The target is the N-terminal domain of a DjlA-type co-chaperone protein from Flavobacteriaceae. Its site spans several helices and their connecting loops, mixing acidic side chains with hydrophobic ones.

Target sequence: MSDFKTTWTQKELSAYLLLYCANVDYIESEEEVEMIRAKVDPAEYKSIHKEFEHDNDYQSIQKIQAAVERLGLSKTHIDIMIAEMKALFVADGEFDATEHALFNGIKKLLEEQ

The binder is an antibody Fv, which starts as: VH: EVQLQQSGPVLVKPGASVKISCKASGYTFTNYIMHWVRQSNGKSLEWIGRIQPKDGKTSYKHNFKDKASLTVDKSSSTAYMELHSLTSEDSAVYYCARNNLPYWGQGTTLTVSS VL: QAVVTQESALTTSPGETVTLTCRSSTGAGSNKQFANWVQEKPDHLFTGLIAGSFIQLPGVPARFSGSLIGDKAALTITGAQTEDEAIYFCALRYGDLLVFGGGTKLTVL

Predicted complex (target, then binder):
Amino acid sequence: MSDFKTTWTQKELSAYLLLYCANVDYIESEEEVEMIRAKVDPAEYKSIHKEFEHDNDYQSIQKIQAAVERLGLSKTHIDIMIAEMKALFVADGEFDATEHALFNGIKKLLEEQ
Amino acid sequence: EVQLQQSGPVLVKPGASVKISCKASGYTFTNYIMHWVRQSNGKSLEWIGRIQPKDGKTSYKHNFKDKASLTVDKSSSTAYMELHSLTSEDSAVYYCARNNLPYWGQGTTLTVSS
Amino acid sequence: QAVVTQESALTTSPGETVTLTCRSSTGAGSNKQFANWVQEKPDHLFTGLIAGSFIQLPGVPARFSGSLIGDKAALTITGAQTEDEAIYFCALRYGDLLVFGGGTKLTVL
């Protein structure tokens, strides 16, 4: 069991994960922000965003992995989250070798327990 | 293929200003932050600042706020760094590097000599 | 102001596993410190190795991996080769800012 427990719902996990993906790129487009805000209600978004800003990258990785395990997400649910991640990375209409590497690295994070 | 082509070496006197260019090709210029970094003879790297080409927003290391000015020309896919009030301590090789640092320019050697 | 600390020099041998580390000396600033690792070879040849603390950039040999150990970033070379002799820089993010470490000179003998 991870030392980084969360109380996130699946929707909150999805919002947190997408924030992580957007920030590894440094740039959040309006399209990316709308995709993230669509996962939760405004109060949940504000709370998740504040938690994300407080966490370092080690804490973020541990919390994401612990939440996937705690929520018992099926392969189907994980595949849905992976599809949402890919949609975020291509929101600007370009997906070059660097974005592909970032996407695959984070995808591997979700697929490892 | 991503390329970052920088302008050639510069020799100037103390007090001068110079403008270094970084022309990008092989990707959509406006989608990626451009970083500027220098390396002095002591082998250390110093981050100078970054610019978002889409809107021109900049962030600088504190000690470079009055030293460097970053701009872009979106129509030519070119980033610029202007360096002001140069001293011999500014002699270094200056690099542009794309966000996440996979691709670097070849470097521009700046020599400030009396 | 944040200082990023790396080993100044390390020596390894071909085939050995070596780990370079990178940490913030103050812990101040943004809590998101996505680490980047960059290799410098002779004639100022810079190649990005790792972004996002653990993600291999395109074209990087599989022997290079990034990881996190508590509040430290680590670059591991599994099965070092003689051509890996180089200077390795890490950079940590502090909000909009990026701070480079002093670099680690890796010697492969």

H: and L: mark the heavy and light chains, and unprefixed residues belong to the target. Numbering runs sequentially along each chain. All structures and binding effects are computed, and none has been tested experimentally. Each candidate is built on, and compared with, the baseline: the best design so far.

## Candidate 1

L:Q33S leaves predicted affinity about level. In CDR-L1, glutamine and serine both only graze Asp57. New packing elsewhere, against Tyr26 and Leu109, brings no net benefit, and the baseline stands.

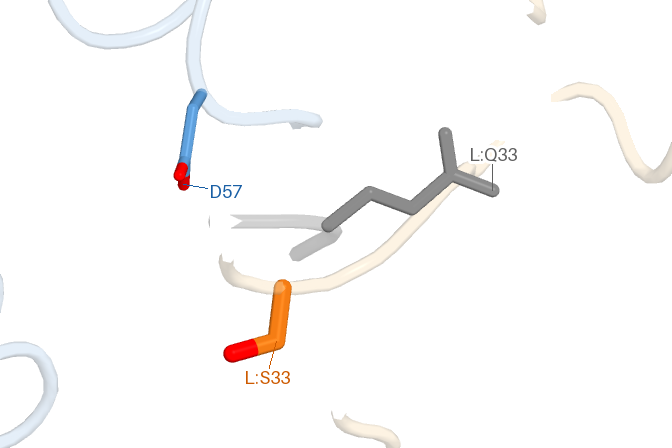
L:Q33S beside Asp57, with the old side chain gray, the new one orange and the target blue. Only one of the repeated predictions is pictured each time, with dashes for its possible hydrogen bonds; the text counts only contacts that most of the models share.

## Candidate 2

H:Q52E and L:G29D together give a predicted gain and become the baseline. They add negative charge to CDR-H2 and CDR-L1, but neither position contacts the target consistently before or after. The contacts do not explain the gain, and neither mutation can be credited alone.

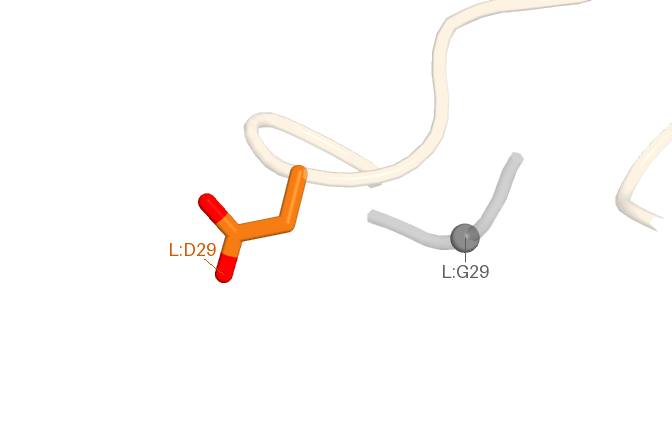
L:G29D, with the old binder overlaid on the new pose and no target residue close enough to draw.

## Candidate 3

H:R98E is strongly disfavored by the calculation. H:Arg98 in CDR-H3 forms a salt bridge with Asp96 and a hydrogen bond to Thr98. Glutamate loses both and puts a negative charge near Asp96, probably turning attraction into repulsion.

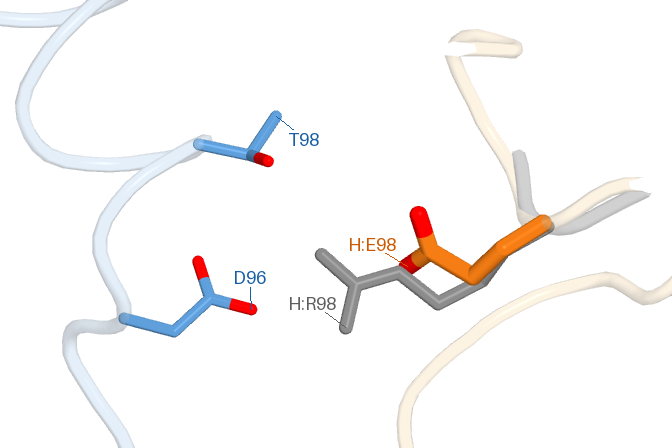
H:R98E with Asp96 and Thr98.

## Candidate 4

With H:R50E, predicted affinity is much lower. H:Arg50 in CDR-H2 only brushes Tyr26, so that contact hardly accounts for the result. Charge reversal may suit this acidic target poorly, but the variant has no reliable pose against which to check the idea.

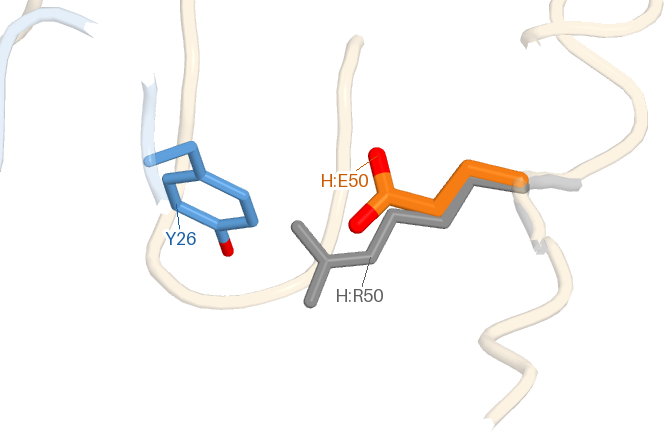
H:R50E near Tyr26, with the variant overlaid on the earlier design's pose.

## Candidate 5

L:Y94V makes little difference to the prediction. Neither the aromatic ring nor the smaller valine engages the target steadily from this CDR-L3 position. Despite extra packing elsewhere on Glu94 and Asp57, the baseline is unchanged.

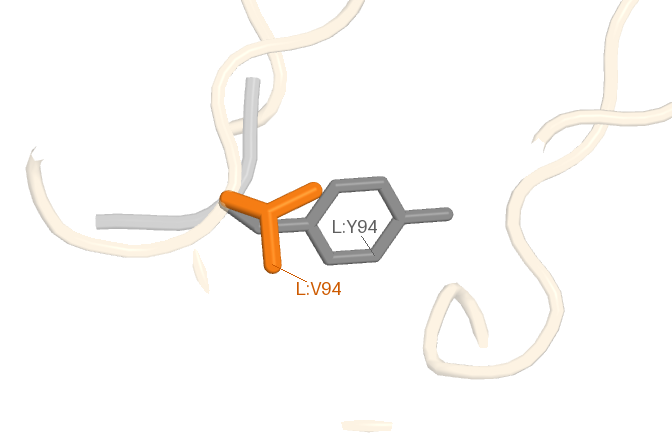
L:Y94V, with no target residue close enough to draw.

## Candidate 6

L:F34L brings a predicted loss. L:Phe34 in CDR-L1 rests against Tyr20, Asn23, Val24 and Asp57, and its backbone hydrogen-bonds to Asp57. Leucine loses that bond and the Tyr20 contact, while H:Ile33 parts from Ile27. Hydrophobicity alone seems insufficient here without the ring's reach.

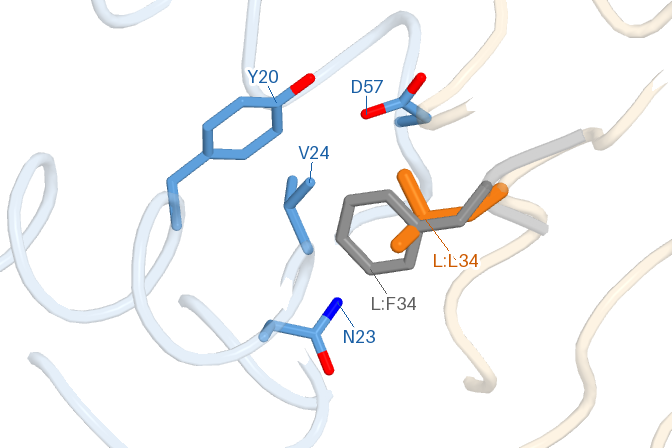
L:F34L with Tyr20, Asn23, Val24 and Asp57.

## Candidate 7

L:N31T with L:K32T lowers predicted affinity sharply. In CDR-L1, L:Lys32 hydrogen-bonds to Ser60 and the backbones of Phe52 and Asp55, and lies against Phe52. The short threonine keeps none of this, and the L:Phe34 bond to Asp57 also goes. Position L:31 makes only glancing contact either way, so the lysine is the likelier cause, though it is not tested separately.

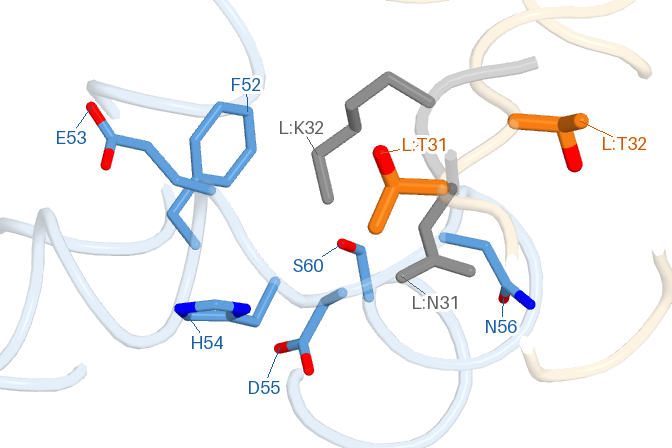
L:N31T and L:K32T with Phe52, Glu53, His54, Asp55, Asn56 and Ser60.

## Candidate 8

Combining L:F54S and L:D96Y produces a large predicted loss. L:Phe54 in CDR-L2 sits against Ile61, while L:Asp96 in CDR-L3 has no consistent partner. Replacing the ring with a small polar group plausibly removes useful hydrophobic contact, but the pose is uncertain and either mutation could contribute.

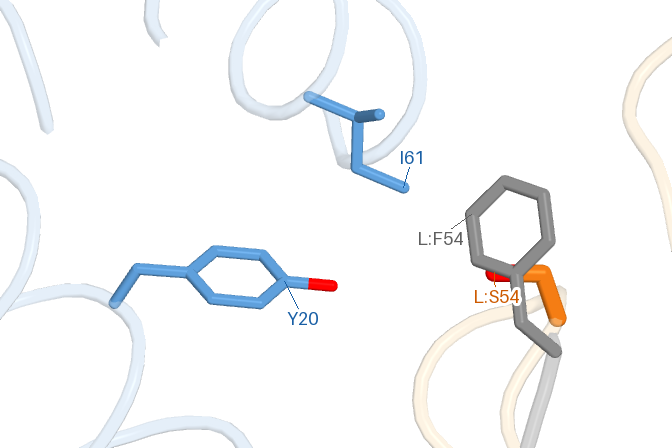
L:F54S with Tyr20 and Ile61.

## Candidate 9

L:F34A plus L:L97V is disfavored by the calculation. Alanine gives up the ring's packing and the backbone bond, leaving only a faint contact with Asp57. In CDR-L3, valine loses a marginal contact with Tyr26. Given the L:F34L result, the missing ring is the more likely explanation.

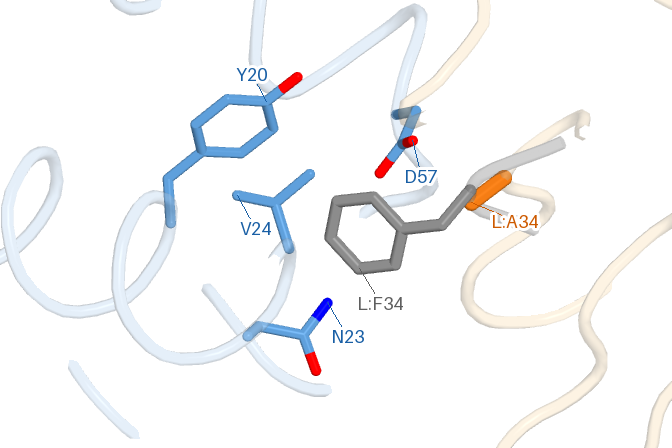
L:F34A with Tyr20, Asn23, Val24 and Asp57.

## Candidate 10

For L:F34N with L:D96N, the predicted loss is large. The polar L:Asn34 merely skims Asn23, Val24 and Asp57, and L:Asn96 just reaches Tyr26. Elsewhere, L:Lys32 loses its bond to Phe52 and L:Ile55 leaves Ala101. This again suggests a need for the ring, although the second mutation may share responsibility.

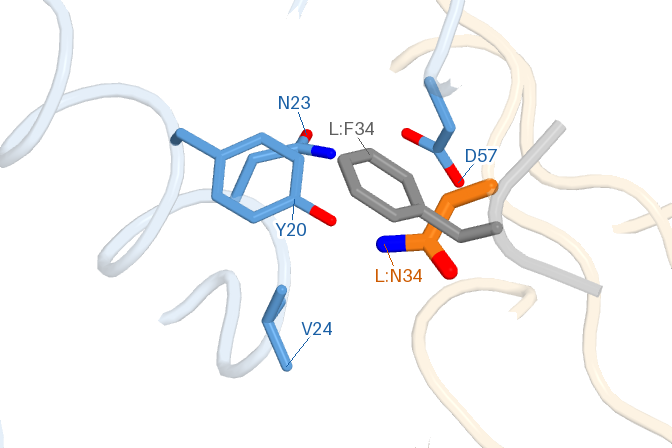
L:F34N with Tyr20, Asn23, Val24 and Asp57.

## Candidate 11

L:L97M is roughly neutral in the calculation. Both hydrophobic side chains stay at the fringe of Tyr26. A backbone hydrogen bond appears between L:Ala28 and Asn56, but the baseline stays as it is.

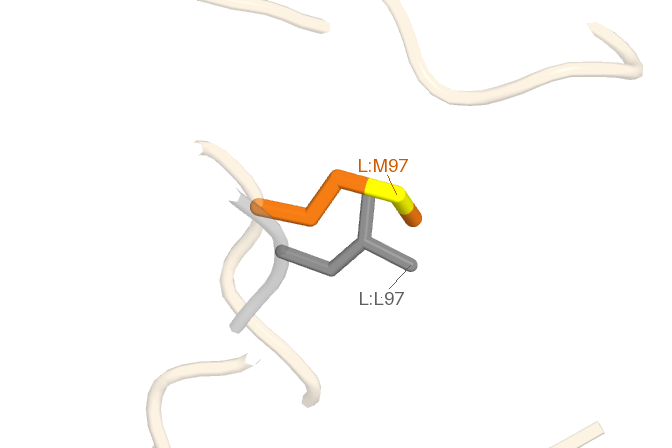
L:L97M, with no target residue close enough to draw.

## Candidate 12

H:N100F raises predicted affinity and is carried forward. In CDR-H3, asparagine makes only slight contact with Val24, Asp25 and Leu102, whereas phenylalanine packs against these and Thr98. Filling this partly hydrophobic space apparently outweighs what is lost: the H:Thr28 backbone bond to Glu94, and the contacts with Glu99 as H:Tyr32 settles against Thr98.

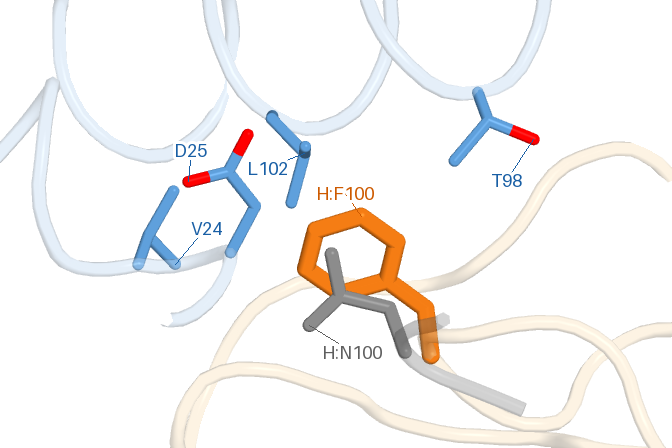
H:N100F with Val24, Asp25, Thr98 and Leu102.

## Candidate 13

L:G52S and L:P58L are heavily disfavored by the calculation as a pair. In CDR-L2, L:Gly52 lies at the edge of Tyr20 and Val24, and L:Pro58 fits against Ala97, Thr98 and Ala101. Larger side chains could crowd these helices or reshape the loop, but no dependable pose emerges to show which mutation matters.

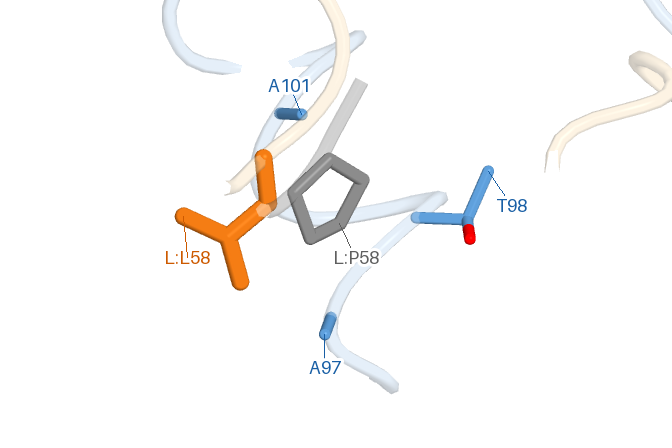
L:P58L with Ala97, Thr98 and Ala101.

## Candidate 14

With H:Y32R and L:G95T, predicted affinity falls far below the baseline. H:Tyr32 in CDR-H1 hydrogen-bonds to Asp96 and packs against it and Thr98. Arginine instead forms salt bridges with Asp92, Glu94, Asp96 and Glu99. In CDR-L3, threonine loses glycine's slight contact with Tyr26, and elsewhere the L:Phe34–Asp57 bond and L:Ile55–Ile106 packing disappear. Exposed salt bridges may not repay the lost ring, or the loop may need its glycine.

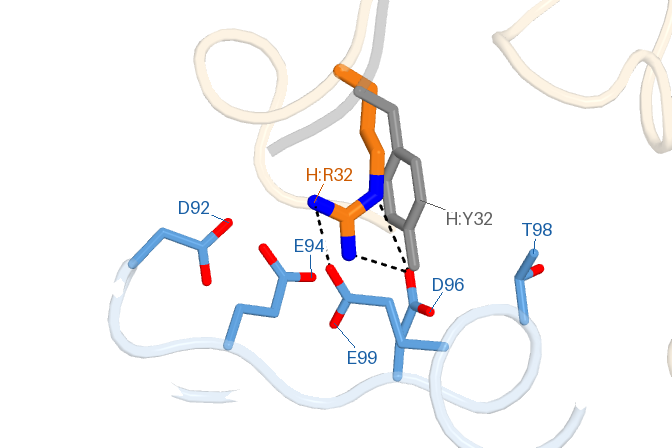
H:Y32R with Asp92, Glu94, Asp96, Thr98 and Glu99.

## Candidate 15

L:Q33H is favored by the calculation and joins the baseline. Histidine keeps the backbone hydrogen bond that glutamine now makes to Asp57. Nearby, L:Asp29 gains a backbone bond to Asn56, while L:Lys32 loses its bond to Ser60. Since serine was neutral on an earlier baseline, histidine may subtly adjust CDR-L1, but the contacts give no clear cause.

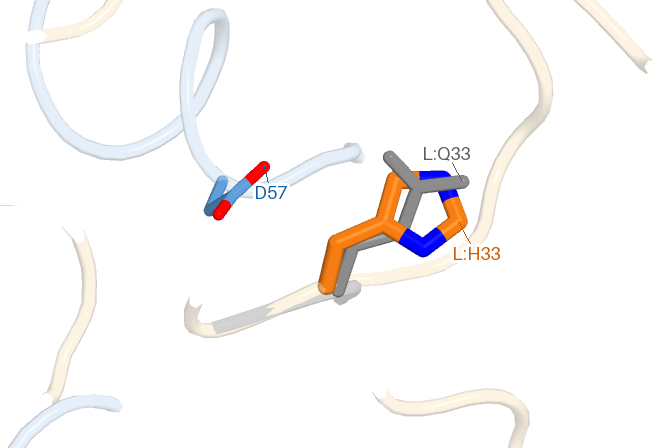
L:Q33H beside Asp57.

## Candidate 16

H:N99E together with L:N31I results in a predicted loss. Glutamate preserves the CDR-H3 packing on Tyr26 but brings negative charge close to Asp25. Isoleucine, like asparagine, only grazes Asn56 and Asp57. Contacts shift elsewhere too, including loss of the L:His33 bond to Asp57. Repulsion is a plausible cause, though the pair cannot be separated.

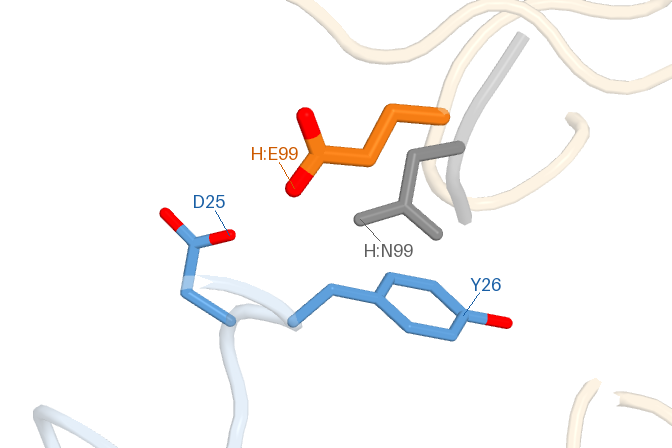
H:N99E with Asp25 and Tyr26.

## Final design

Candidate 15 is the best overall, carrying H:Q52E, H:N100F, L:G29D and L:Q33H. Its interface is modeled with confidence, and its predicted affinity is far above that of the starting design.

Final sequences: VH: EVQLQQSGPVLVKPGASVKISCKASGYTFTNYIMHWVRQSNGKSLEWIGRIEPKDGKTSYKHNFKDKASLTVDKSSSTAYMELHSLTSEDSAVYYCARNFLPYWGQGTTLTVSS VL: QAVVTQESALTTSPGETVTLTCRSSTGADSNKHFANWVQEKPDHLFTGLIAGSFIQLPGVPARFSGSLIGDKAALTITGAQTEDEAIYFCALRYGDLLVFGGGTKLTVL

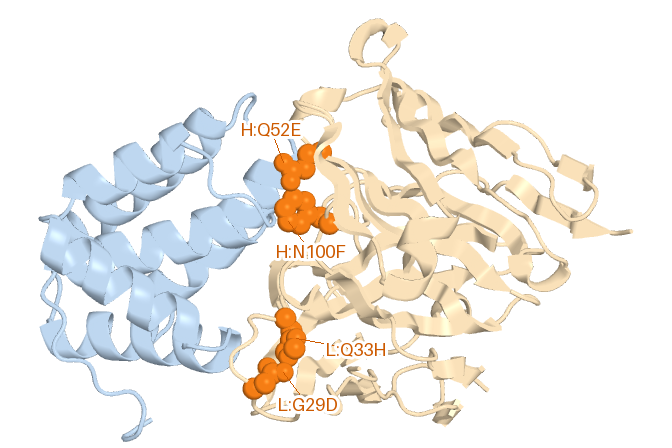
The final complex, with the target pale blue, the binder pale orange and mutated side chains as orange spheres.

## What the target wants

The predictions favor aromatic rings at L:34, against Tyr20 and Val24, and at H:100, against Val24 and Leu102. They also favor arginine at H:98, near Asp96 and Thr98. Single mutations support each of these choices.

Paired mutations suggest, less firmly, keeping lysine at L:32 for the Phe52 and Asp55 backbones, tyrosine at H:32 beside Asp96, and phenylalanine at L:54 against Ile61. The compact L:Gly52 and L:Pro58 also appear worth preserving. Histidine at L:33 and the H:Glu52/L:Asp29 pair are favored for unclear reasons, while L:94 and L:97 tolerate the single changes tried.

The calculations argue against shrinking the interface rings, reversing the charge of H:Arg50, and placing acidic side chains beside Asp96 or, probably, Asp25. Extra salt bridges alone do not ensure a predicted gain, even on this acidic surface.